The target is ribosomal processing cysteine protease Prp from Lachnospiraceae.

Target sequence: MISVTITKDRNGIFKQLECDGHAGFDEYGKDIVCSAVSMLVINTINSIEEIAGCDMNLSQNPDDGYILMSLKDGNSEDSVRDASLFADSLILGLKGVIKEYGKKYVSLVIKEV

Starting antibody Fv, VH and VL, each numbered sequentially from its first residue: VH: EVQLVESGGGLIQPGGSLRLSCVVSGFDLNNYQASWIRQAPGKGLEWVSVIFVLGNTRYADSVKGRFTISRDSSQNTLYLQMNSLRAEDTAVYYCARFDNGLYAWGQGTLVTVSS VL: DIQMTQSPSPLSASVGDRVTITCQASQDIRKHLNWYQQKPGKAPKLLIHDASKLAAGVPSRFSGSGSGTDFTFTISSLQPEDIATYYCQQFRRPIYTFGGGTKVEIK

Predicted starting complex, target first:
């Protein structure tokens, strides 16, 4: 199971994305779901940097299928709003993957801080 | 202390190749967008290339297909491979780390392309 | 790409004068604009970030203002050590383009 956690503040503003691909993933068909989630997560991070113009902290371990991204504090309000739109687009895409393949492959959690 | 130190510049004939290096210290190069920026003698600053946090790259139209930006995380070094050099590539080349809207600059290395 | 147009270039002024440099963006960049100082043979040095915020250790005679497409950089009282070329640079969208530069000279 791939675990995706998206953290927002009390105003619904995106703060952090965490993806962990190692959580009990043993079943047939995992390659398709893993590729779909990876493409969505990678595209979202790239869009936040290259389109929204946000600066970020990034930590990753490719051997574990792990990525953690958080926005730095100094981003402009407009850039952070654009990043939040990309995060909502990611949520939409992940819900589509869950609908197509079921909840046993992907866990999506949205946290408030 | 953040430091960026360029090297590998020199005199080269048109059509030649050079590889520039930028050794960084005080930060992890893999956590930052990094760029090459050049300045021709007596001219303004011109962006050349960027490598983004996850490794995507972009190039100025004037260098596309001839220049390649790369990084080696184990050596904390940014590279610019310059092929098919032209006279208009003559410039001081700076490496720069981008952090929240701000560049931190190296000292520059001079590339002269002349017969 | 976002084009940055800087004026005047060049500029001559006397010690103690108020110096004003302008920068115009080809599209709205909000406040995503920096001002750099470059002295001959040296790398550019940040003076102003986010249009109006003074960088650490930079003298208070330097200031910036503006938003959207029109930006102003000011030296309230020109000093001999301020002889340099000044550049604006946008960071709204990659590619993070520079203005053409303004060389400031003492009369």
């Amino acid at each position: 199971m791939i675990s995706v956690t998206i953290t927002k503040d009390r105003n619904g503003i995106f703060k952090q994305l965490e993806c962990d691909g190692h959580a009990g993933f043993d079943e047939y068909g995992k390659d398709i779901v893993c590729s779909a989630v990876s493409m969505l997560v990678i595209n979202t991070i790239n869009s936040i940097e290259e389109i929204a113009g946000c600066d970020m902290n990034l930590s990753q371990n490719p051997d574990d299928g792990y990525i953690l991204m958080s926005l730095k504090d100094g981003n402009s309000e407009d850039s952070v709003r654009d990043a939040s739109l990309f995060a909502d687009s990611l949520i939409l895409g992940l819900k589509g993957v869950i609908k197509e393949y079921g909840k046993k492959y992907v866990s999506l959690v949205i946290k408030e801080v | 202390e953040v430091q960026l130190v360029e090297s590998g510049g020199g005199l080269i004939q048109p059509g030649g190749s050079l590889r520039l290096s930028c050794v960084v210290s005080g930060f992890d190069l893999n956590n930052y967008q990094a760029s090459w920026i050049r300045q021709a003698p007596g001219k303004g600053l011109e962006w050349v290339s960027v490598i983004f946090v996850l490794g995507n790259t972009r190039y100025a139209d004037s260098v596309k297909g001839r220049f390649t930006i790369s990084r080696d995380s184990s050596q904390n070094t940014l590279y610019l491979q310059m092929n098919s050099l032209r006279a208009e590539d003559t410039a001081v080349y700076y490496c720069a780390r981008f952090d929240n809207g701000l560049y931190a600059w190296g000292q520059g290395t001079l590339v002269t392309v002349s017969s | 790409d976002i084009q940055m147009t800087q004026s005047p270039s060049p500029l001559s002024a006397s010690v103690g004068d108020r110096v004003t440099i302008t920068c115009q963006a080809s599209q709205d960049i909000r406040k995503h604009l920096n001002w750099y100082q470059q002295k001959p043979g040296k790398a550019p040095k940040l003076l102003i970030h986010d249009a109006s915020k003074l960088a650490a250790g930079v003298p208070s005679r330097f200031s910036g203002s503006g938003s959207g497409t029109d930006f102003t950089f000011t030296i309230s009282s020109l000093q001999p050590e301020d002889i340099a070329t000044y550049y604006c640079q946008q960071f709204r969208r990659p590619i993070y383009t520079f203005g053409g530069g303004t060389k400031v000279e003492i009369k």

Every structure and outcome below is computed, reflecting how a structure prediction model sees the interface and not a laboratory measurement.

### Round 1: VL Arg93, Pro94 and Tyr96

Three replacements enter CDR-L3 of VL together: Arg93 to Ile, Pro94 to Arg and Tyr96 to Gln. In the parent sequence, Pro94 packs against the target's Glu50, while Arg93 grazes Ile51 and Tyr96 lies near Glu49 and Gly53. The triple variant's predicted binding to the target falls far below that of the parent sequence, which is retained. No reliable placement emerges for the new side chains, so the contacts cannot show which replacement is responsible.

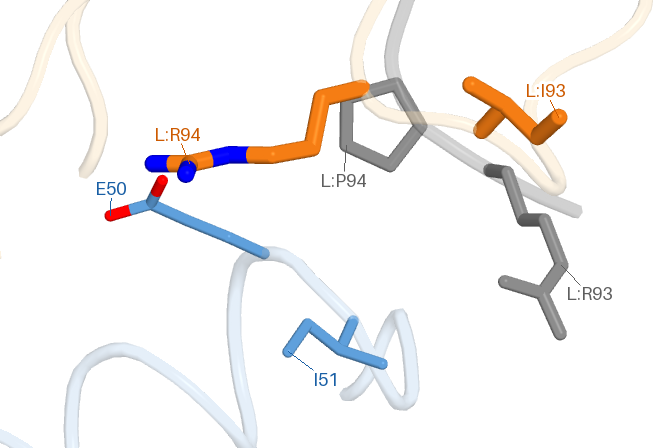
VL Arg93 to Ile and Pro94 to Arg, with old side chains in gray, new ones in orange and the target's Glu50 and Ile51 in blue, the variant being laid onto the parent's pose. Only one of the repeated predictions is pictured each time, with dashes for its possible hydrogen bonds; the text follows the consensus of the predictions, so the two can differ.

### Round 2: VH Val53, VL His32 and Arg92

This round combines VH Val53 to Leu in CDR-H2 with VL His32 to Tyr in CDR-L1 and VL Arg92 to Tyr in CDR-L3. Val53 packs on the target's Glu49 and Leu58 and makes a backbone hydrogen bond to Glu49; His32 hydrogen-bonds to Ser76; Arg92 forms a salt bridge with Asp82. Incorporating all three is predicted to boost affinity, and they become part of the parent sequence. Leu53 keeps its earlier contacts and adds Met56. Tyr32 hydrogen-bonds to Asp82 and to the backbone of Ala52, while Tyr92 only brushes Ile51. VL Arg30 now pairs with Asp82, which may offset the loss of Arg92's charge.

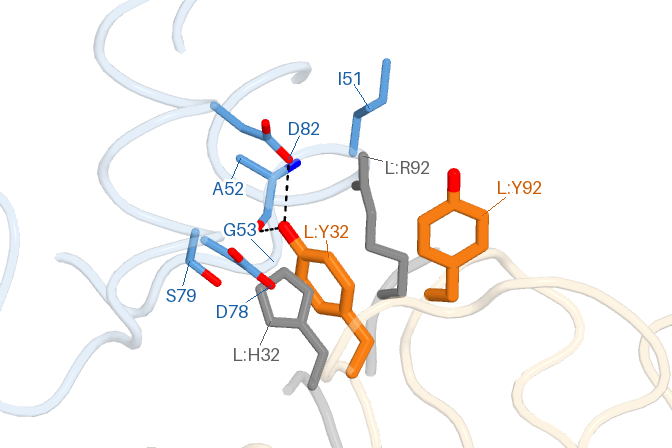
VL His32 to Tyr and Arg92 to Tyr near the target's Ile51, Ala52, Gly53, Asp78, Ser79 and Asp82, with the earlier binder laid onto the new pose.

### Round 3: VH Tyr32, Leu53 and Leu54

The VH replacements are Tyr32 to Phe in CDR-H1, and Leu53 to Val and Leu54 to Ile in CDR-H2. Tyr32 sits lightly beside the target's Lys72, Leu53 covers Glu49, Met56 and Leu58, and Leu54 packs on Ile45 and Leu58. Against the target, the triple form is predicted to perform far worse than the parent sequence, which stands. The modelled complex is too uncertain to supply new contacts. All three changes are chemically mild, and the earlier contacts do not explain so large a drop.

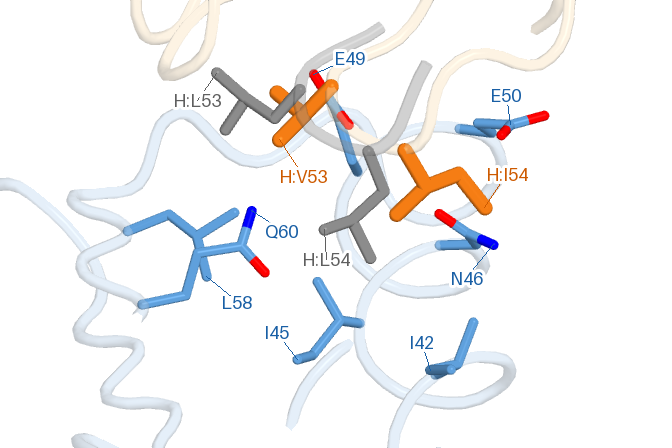
VH Leu53 to Val and Leu54 to Ile beside the target's Ile42, Ile45, Asn46, Glu49, Glu50, Leu58 and Gln60, with the variant laid onto the parent's pose.

### Round 4: VL Tyr96

A single replacement, Tyr96 to Glu, is made in CDR-L3 of VL. Tyr96 has only slight contact with the target's Glu50. The Glu96 variant of this binder is predicted to be far weaker than the parent sequence, which is kept. Its interface cannot be placed with confidence. A likely reason is charge: the replacement sets a negative side chain near an acidic target residue.

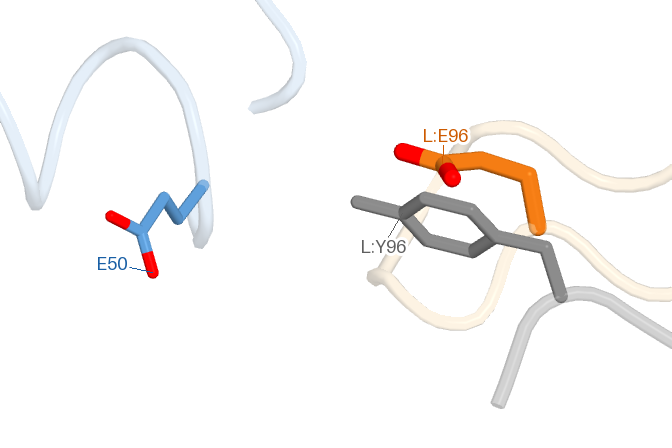
VL Tyr96 to Glu near the target's Glu50, with the variant laid onto the parent's pose.

### Round 5: VH Phe52, Leu54 and Asn56

Three CDR-H2 residues of VH change: Phe52 to Tyr, Leu54 to Ala and Asn56 to Ile. Phe52 packs on the target's Glu49 and Glu50, Leu54 on Ile45 and Leu58, and Asn56 hydrogen-bonds to Glu50. This variant's predicted binding is far poorer than that of the parent sequence, which remains in place. The prediction yields no dependable contacts. Ala54 offers less nonpolar surface and Ile56 cannot hydrogen-bond through its side chain, so either could contribute, but the round does not separate them.

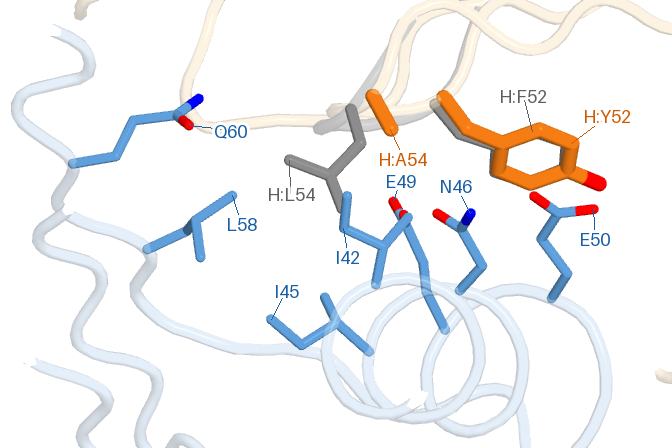
VH Phe52 to Tyr and Leu54 to Ala beside the target's Ile42, Ile45, Asn46, Glu49, Glu50, Leu58 and Gln60, with the variant laid onto the parent's pose.

### Round 6: VH Arg58, VL Arg30 and Tyr32

VH Arg58 to Asn in CDR-H2 joins VL Arg30 to Asp and Tyr32 to Asn in CDR-L1. Arg58 forms a salt bridge with the target's Glu50, and Arg30 does so with Asp82 despite lying near Arg81. Tyr32 packs on Ala52 and Ser79 and hydrogen-bonds to Asp82. Incorporating these replacements is predicted to reduce affinity sharply, and none is carried forward. The new arrangement is unresolved. Removing two positive charges that face acidic residues is a plausible cause, though Tyr32 changes as well.

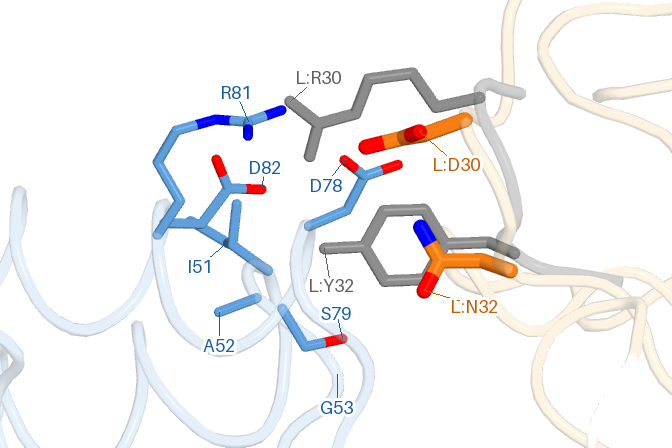
VL Arg30 to Asp and Tyr32 to Asn near the target's Ile51, Ala52, Gly53, Asp78, Ser79, Arg81 and Asp82, with the variant laid onto the parent's pose.

### Round 7: VH Leu54 and Phe98, VL Tyr32

VH Leu54 to Ile in CDR-H2 and Phe98 to Lys in CDR-H3 are combined with VL Tyr32 to His, which restores the starting residue. Leu54 packs on the target's Ile45 and Leu58, Phe98 packs on Asp55, and Tyr32 has the contacts described in round 6. Against the target, the combined form is predicted to perform better than the parent sequence, and all three replacements are adopted. Ile54 now reaches Ile42, Ile45, Asn46 and Leu58; Lys98 forms a salt bridge with Asp55; His32 only skims Ala52 and Ser79. The opposite charge at Lys98 probably helps, but the gain belongs to the set.

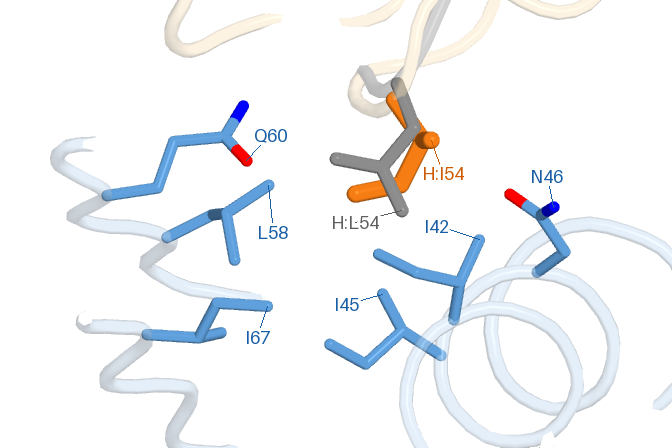
VH Leu54 to Ile among the target's Ile42, Ile45, Asn46, Leu58, Gln60 and Ile67.

### Round 8: VH Asn31 and Asp99, VL Tyr92

The replacements are VH Asn31 to Tyr in CDR-H1, VH Asp99 to Gly in CDR-H3 and VL Tyr92 to Thr in CDR-L3. Asn31 lies lightly against the target's Met56, Leu58 and Lys72; Asp99 sits close to the like-charged Asp55; Tyr92 grazes Glu50 and Ile51. This variant is predicted to be a far weaker binder than the parent sequence, which is unchanged. No trustworthy new contacts are available. Losing Asp99 should ease a repulsion, so charge alone does not explain the result.

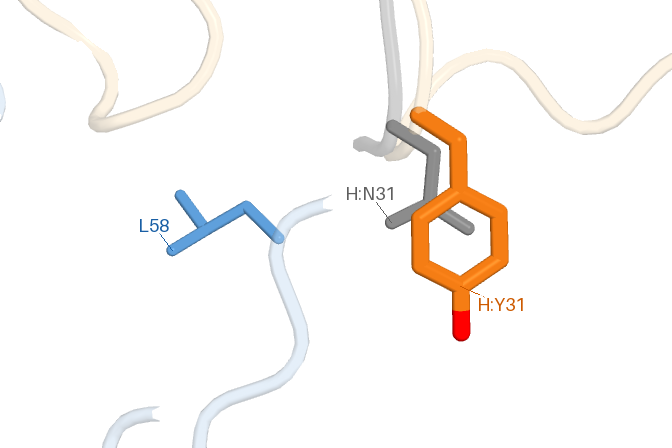
VH Asn31 to Tyr near the target's Leu58.

### Round 9: VH Asn31

Asn31 to Val in CDR-H1 of VH is the only replacement. Asn31 has the same light contacts with the target's Met56, Leu58 and Lys72. The Val31 variant's predicted binding underperforms the parent sequence, so Asn31 stays. Val31 makes a backbone hydrogen bond to Lys72, and VL Asp50 gains a hydrogen bond to Ser76. These additions would not suggest a loss; the contacts leave it unexplained.

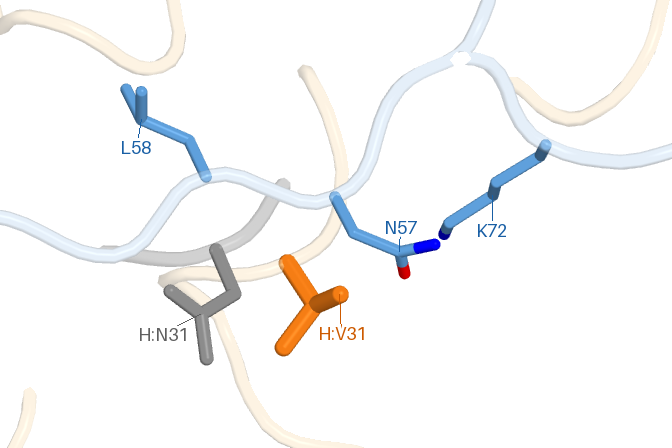
VH Asn31 to Val near the target's Asn57, Leu58 and Lys72.

### Round 10: VH Asn31 and Tyr32, VL Lys53

VH Asn31 to Ile and Tyr32 to Met in CDR-H1 accompany VL Lys53 to Gln in CDR-L2. All three original residues touch the target only lightly: Asn31 as before, Tyr32 at Lys72 and Lys53 at Ser76. Incorporating the trio is predicted to leave affinity about the same, and the parent sequence is retained. Ile31 and Gln53 have no lasting contact, while Met32 still grazes Lys72. Such peripheral contacts may simply matter little, although opposing effects could also cancel.

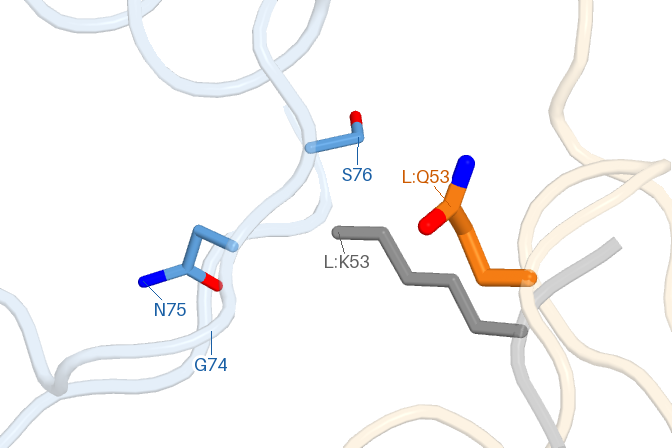
VL Lys53 to Gln near the target's Gly74, Asn75 and Ser76.

### Round 11: VH Asn56, Lys98 and Asn100

In VH, Asn56 to Ala in CDR-H2 is joined by Lys98 to Tyr and Asn100 to Arg in CDR-H3. Asn56 lightly touches the target's Asn46, Lys98 forms a salt bridge with Asp55, and Asn100 makes a backbone hydrogen bond to Asp55. Against the target, this form is predicted to perform far worse than the parent sequence, which holds its place. The altered loop has no well-defined pose. Loss of the positive charge at position 98 may contribute, but the other two replacements cannot be excluded.

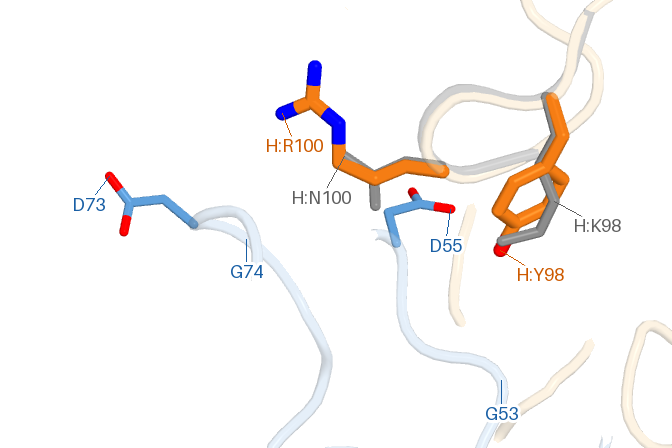
VH Lys98 to Tyr and Asn100 to Arg beside the target's Gly53, Asp55, Asp73 and Gly74, with the variant laid onto the parent's pose.

### Round 12: VH Ile54

Ile54 to Val in CDR-H2 of VH is tested alone. Ile54 packs among the target's Ile42, Ile45, Asn46 and Leu58. The Val54 variant is predicted to be about equal to the parent sequence in binding, and Ile54 is kept. Val54 retains every packing partner except Leu58, while the VL Arg30 side chain gains a hydrogen bond to the backbone of Asp78. Val is slightly smaller but still nonpolar, which probably explains the tolerance.

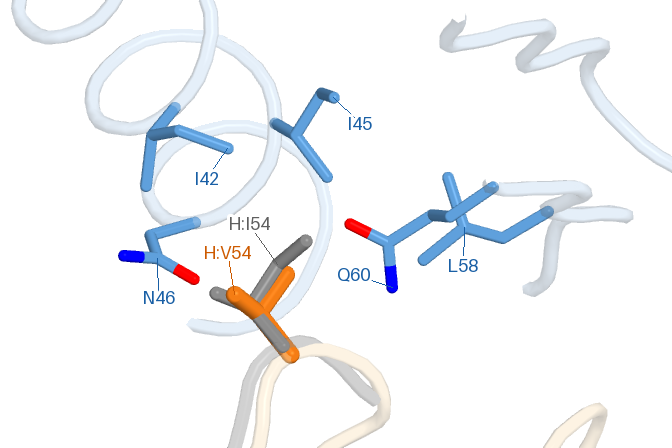
VH Ile54 to Val among the target's Ile42, Ile45, Asn46, Leu58 and Gln60.

### Round 13: VL Arg93

Arg93 to Pro in CDR-L3 of VL is the sole replacement. The Arg93 side chain packs on the target's Ile51 and hydrogen-bonds to its backbone. The Pro93 variant's predicted binding outperforms the parent sequence, and Pro93 is carried forward. Pro93 packs on Glu50 and Ile51. Elsewhere, VH Asn31 gains a backbone hydrogen bond to Lys72, and the VH Asn100 side chain gains one to the backbone of Gly74. A compact nonpolar residue seems to suit this spot, perhaps aided by those distant gains.

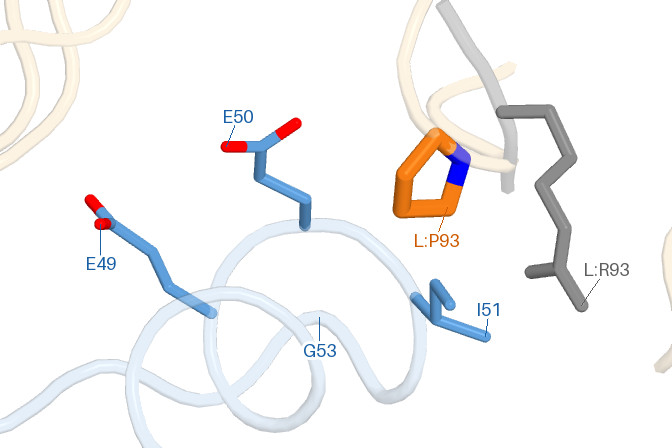
VL Arg93 to Pro near the target's Glu49, Glu50, Ile51 and Gly53.

### Round 14: VL His49

This round makes one framework replacement in VL, His49 to Thr. His49 just reaches the target's Gly74. Incorporating Thr49 is predicted not to alter affinity appreciably, and His49 remains. Thr49 has no stable contact, while VH Asn100 now packs on Gly74. The original contact is so slight that its loss probably costs little.

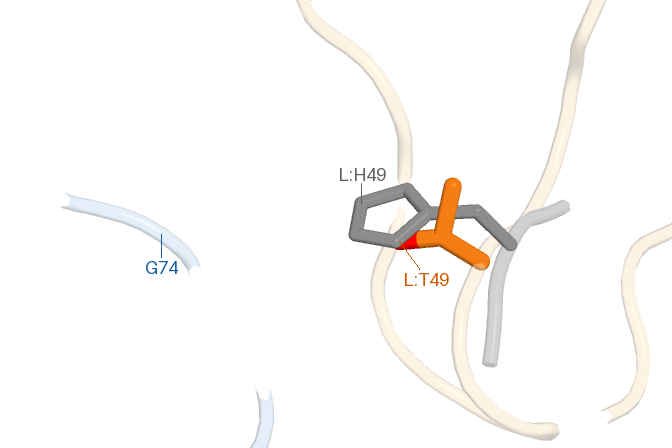
VL His49 to Thr near the target's Gly74.

### Round 15: VH Phe52

Phe52 to Glu is made alone in CDR-H2 of VH. Phe52 packs across the target's Glu49 and Glu50. Against the target, the Glu52 form is predicted to perform far worse than the parent sequence, which is kept. No settled interface is predicted. Placing a third acidic side chain beside those two glutamates likely creates repulsion.

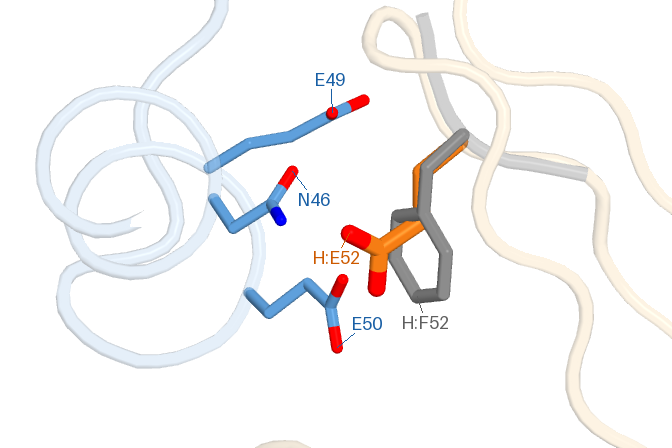
VH Phe52 to Glu near the target's Asn46, Glu49 and Glu50, with the variant laid onto the parent's pose.

### Round 16: VL His32

His32 to Gln is the single replacement in CDR-L1 of VL. His32 lightly touches the target's Ile51, Ala52 and Ser79. The Gln32 variant is predicted to be a weaker binder than the parent sequence, so His32 stays. Gln32 lightly meets Ile51, Ala52 and Gly53. Three VH hydrogen bonds disappear: Asn31 to Lys72, Asn56 to Asn46, and Asn100 to the backbone of Gly74. Those distant losses may account for the decline better than the small local shift.

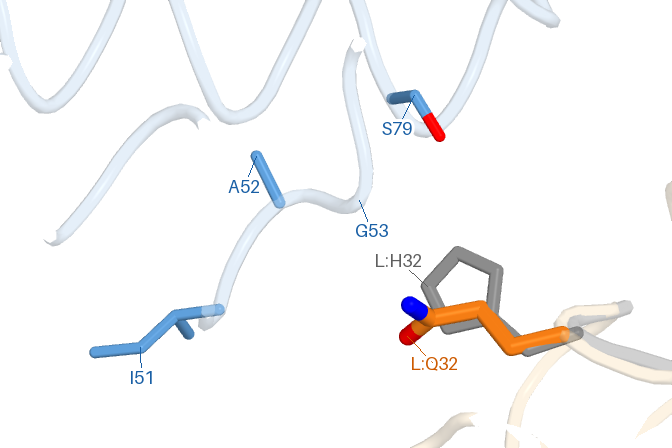
VL His32 to Gln near the target's Ile51, Ala52, Gly53 and Ser79.

### Round 17: VH Phe52

Phe52 to Lys now tests a positive charge at the CDR-H2 position of VH that packs on the target's Glu49 and Glu50. The Lys52 variant's predicted binding falls far below the parent sequence, and Phe52 is retained. Lys52 still packs on both glutamates and adds a salt bridge with Glu50. Meanwhile, Leu53 loses its packing on Glu49 and Lys98 its hydrogen bond to the backbone of Gly53. The new salt bridge evidently does not compensate, which suggests that Phe52's nonpolar aromatic surface matters here.

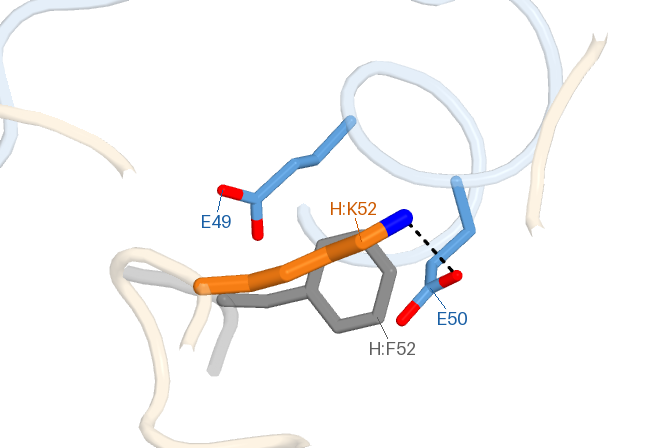
VH Phe52 to Lys near the target's Glu49 and Glu50.

### Round 18: VH Asn31 and Asn100, VL Asp50

VH Asn31 to Gly in CDR-H1 and Asn100 to Asp in CDR-H3 are paired with VL Asp50 to Ser in CDR-L2. Asn31 makes a backbone hydrogen bond to the target's Lys72. Asn100 makes one to Asp55, and its side chain bonds to the backbone of Gly74. Asp50 packs on Ser76. Incorporating the three is predicted to reduce affinity, and the parent sequence is unchanged. Gly31 only grazes Met56, Ser50 barely meets Ser76, and Asp100 keeps its backbone bond but loses the one to Gly74. Asp100 also adds negative charge beside Asp55, a plausible contributor.

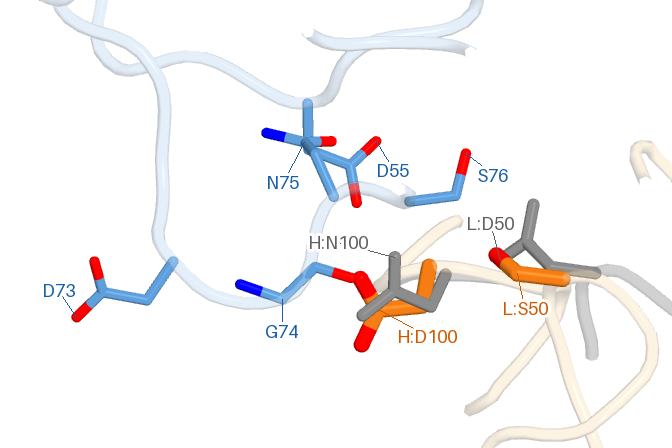
VH Asn100 to Asp and VL Asp50 to Ser near the target's Asp55, Asp73, Gly74, Asn75 and Ser76.

### Final sequence

The best design overall is the parent sequence established in round 13, predicted to bind far better than the starting Fv. It differs by VH Val53 to Leu, Leu54 to Ile and Phe98 to Lys, and by VL Arg92 to Tyr and Arg93 to Pro.

Final VH and VL: VH: EVQLVESGGGLIQPGGSLRLSCVVSGFDLNNYQASWIRQAPGKGLEWVSVIFLIGNTRYADSVKGRFTISRDSSQNTLYLQMNSLRAEDTAVYYCARKDNGLYAWGQGTLVTVSS VL: DIQMTQSPSPLSASVGDRVTITCQASQDIRKHLNWYQQKPGKAPKLLIHDASKLAAGVPSRFSGSGSGTDFTFTISSLQPEDIATYYCQQFYPPIYTFGGGTKVEIK

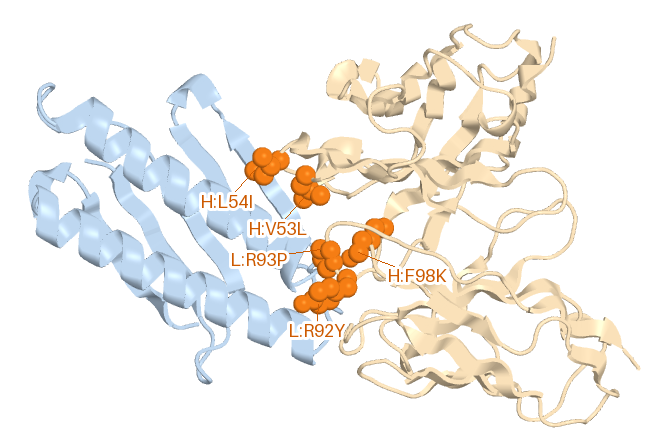
The whole final complex, with the target in pale blue, the binder in pale orange and the side chains that differ from the start as orange spheres.

### What this target favors

The predictions favor a nonpolar CDR-H2 flanked by positive charge. VH Phe52 should stay: Glu and Lys each fail alone, and Tyr fails within a group. VH Leu53 covers the target's Met56 and Leu58. Position 54 wants a branched nonpolar side chain, with Ile and Val nearly equivalent; Ala appears only in a failed group.

Basic residues suit the acidic surroundings when suitably placed: VH Arg58 faces Glu50, VH Lys98 faces Asp55, VL Arg30 faces Asp82 and VL Lys53 faces Glu77. Support for these is indirect, since each was changed only in combination, and replacing Lys53 within a group made little difference. The failure of Lys52 shows that a matching charge is not enough by itself.

In VL, the predictions favor compact Pro93 against Glu50 and Ile51, and Tyr96 over Glu. His32 is preferred to Gln, while position 49 tolerates Thr. VH Asn100 is best left alone, as both Arg and Asp occur in losing groups. VH Asn31 is also the safer choice: Val is worse alone, although Ile is tolerated in one combination. Above all, new acidic side chains near Glu49, Glu50 and Asp55 are best avoided.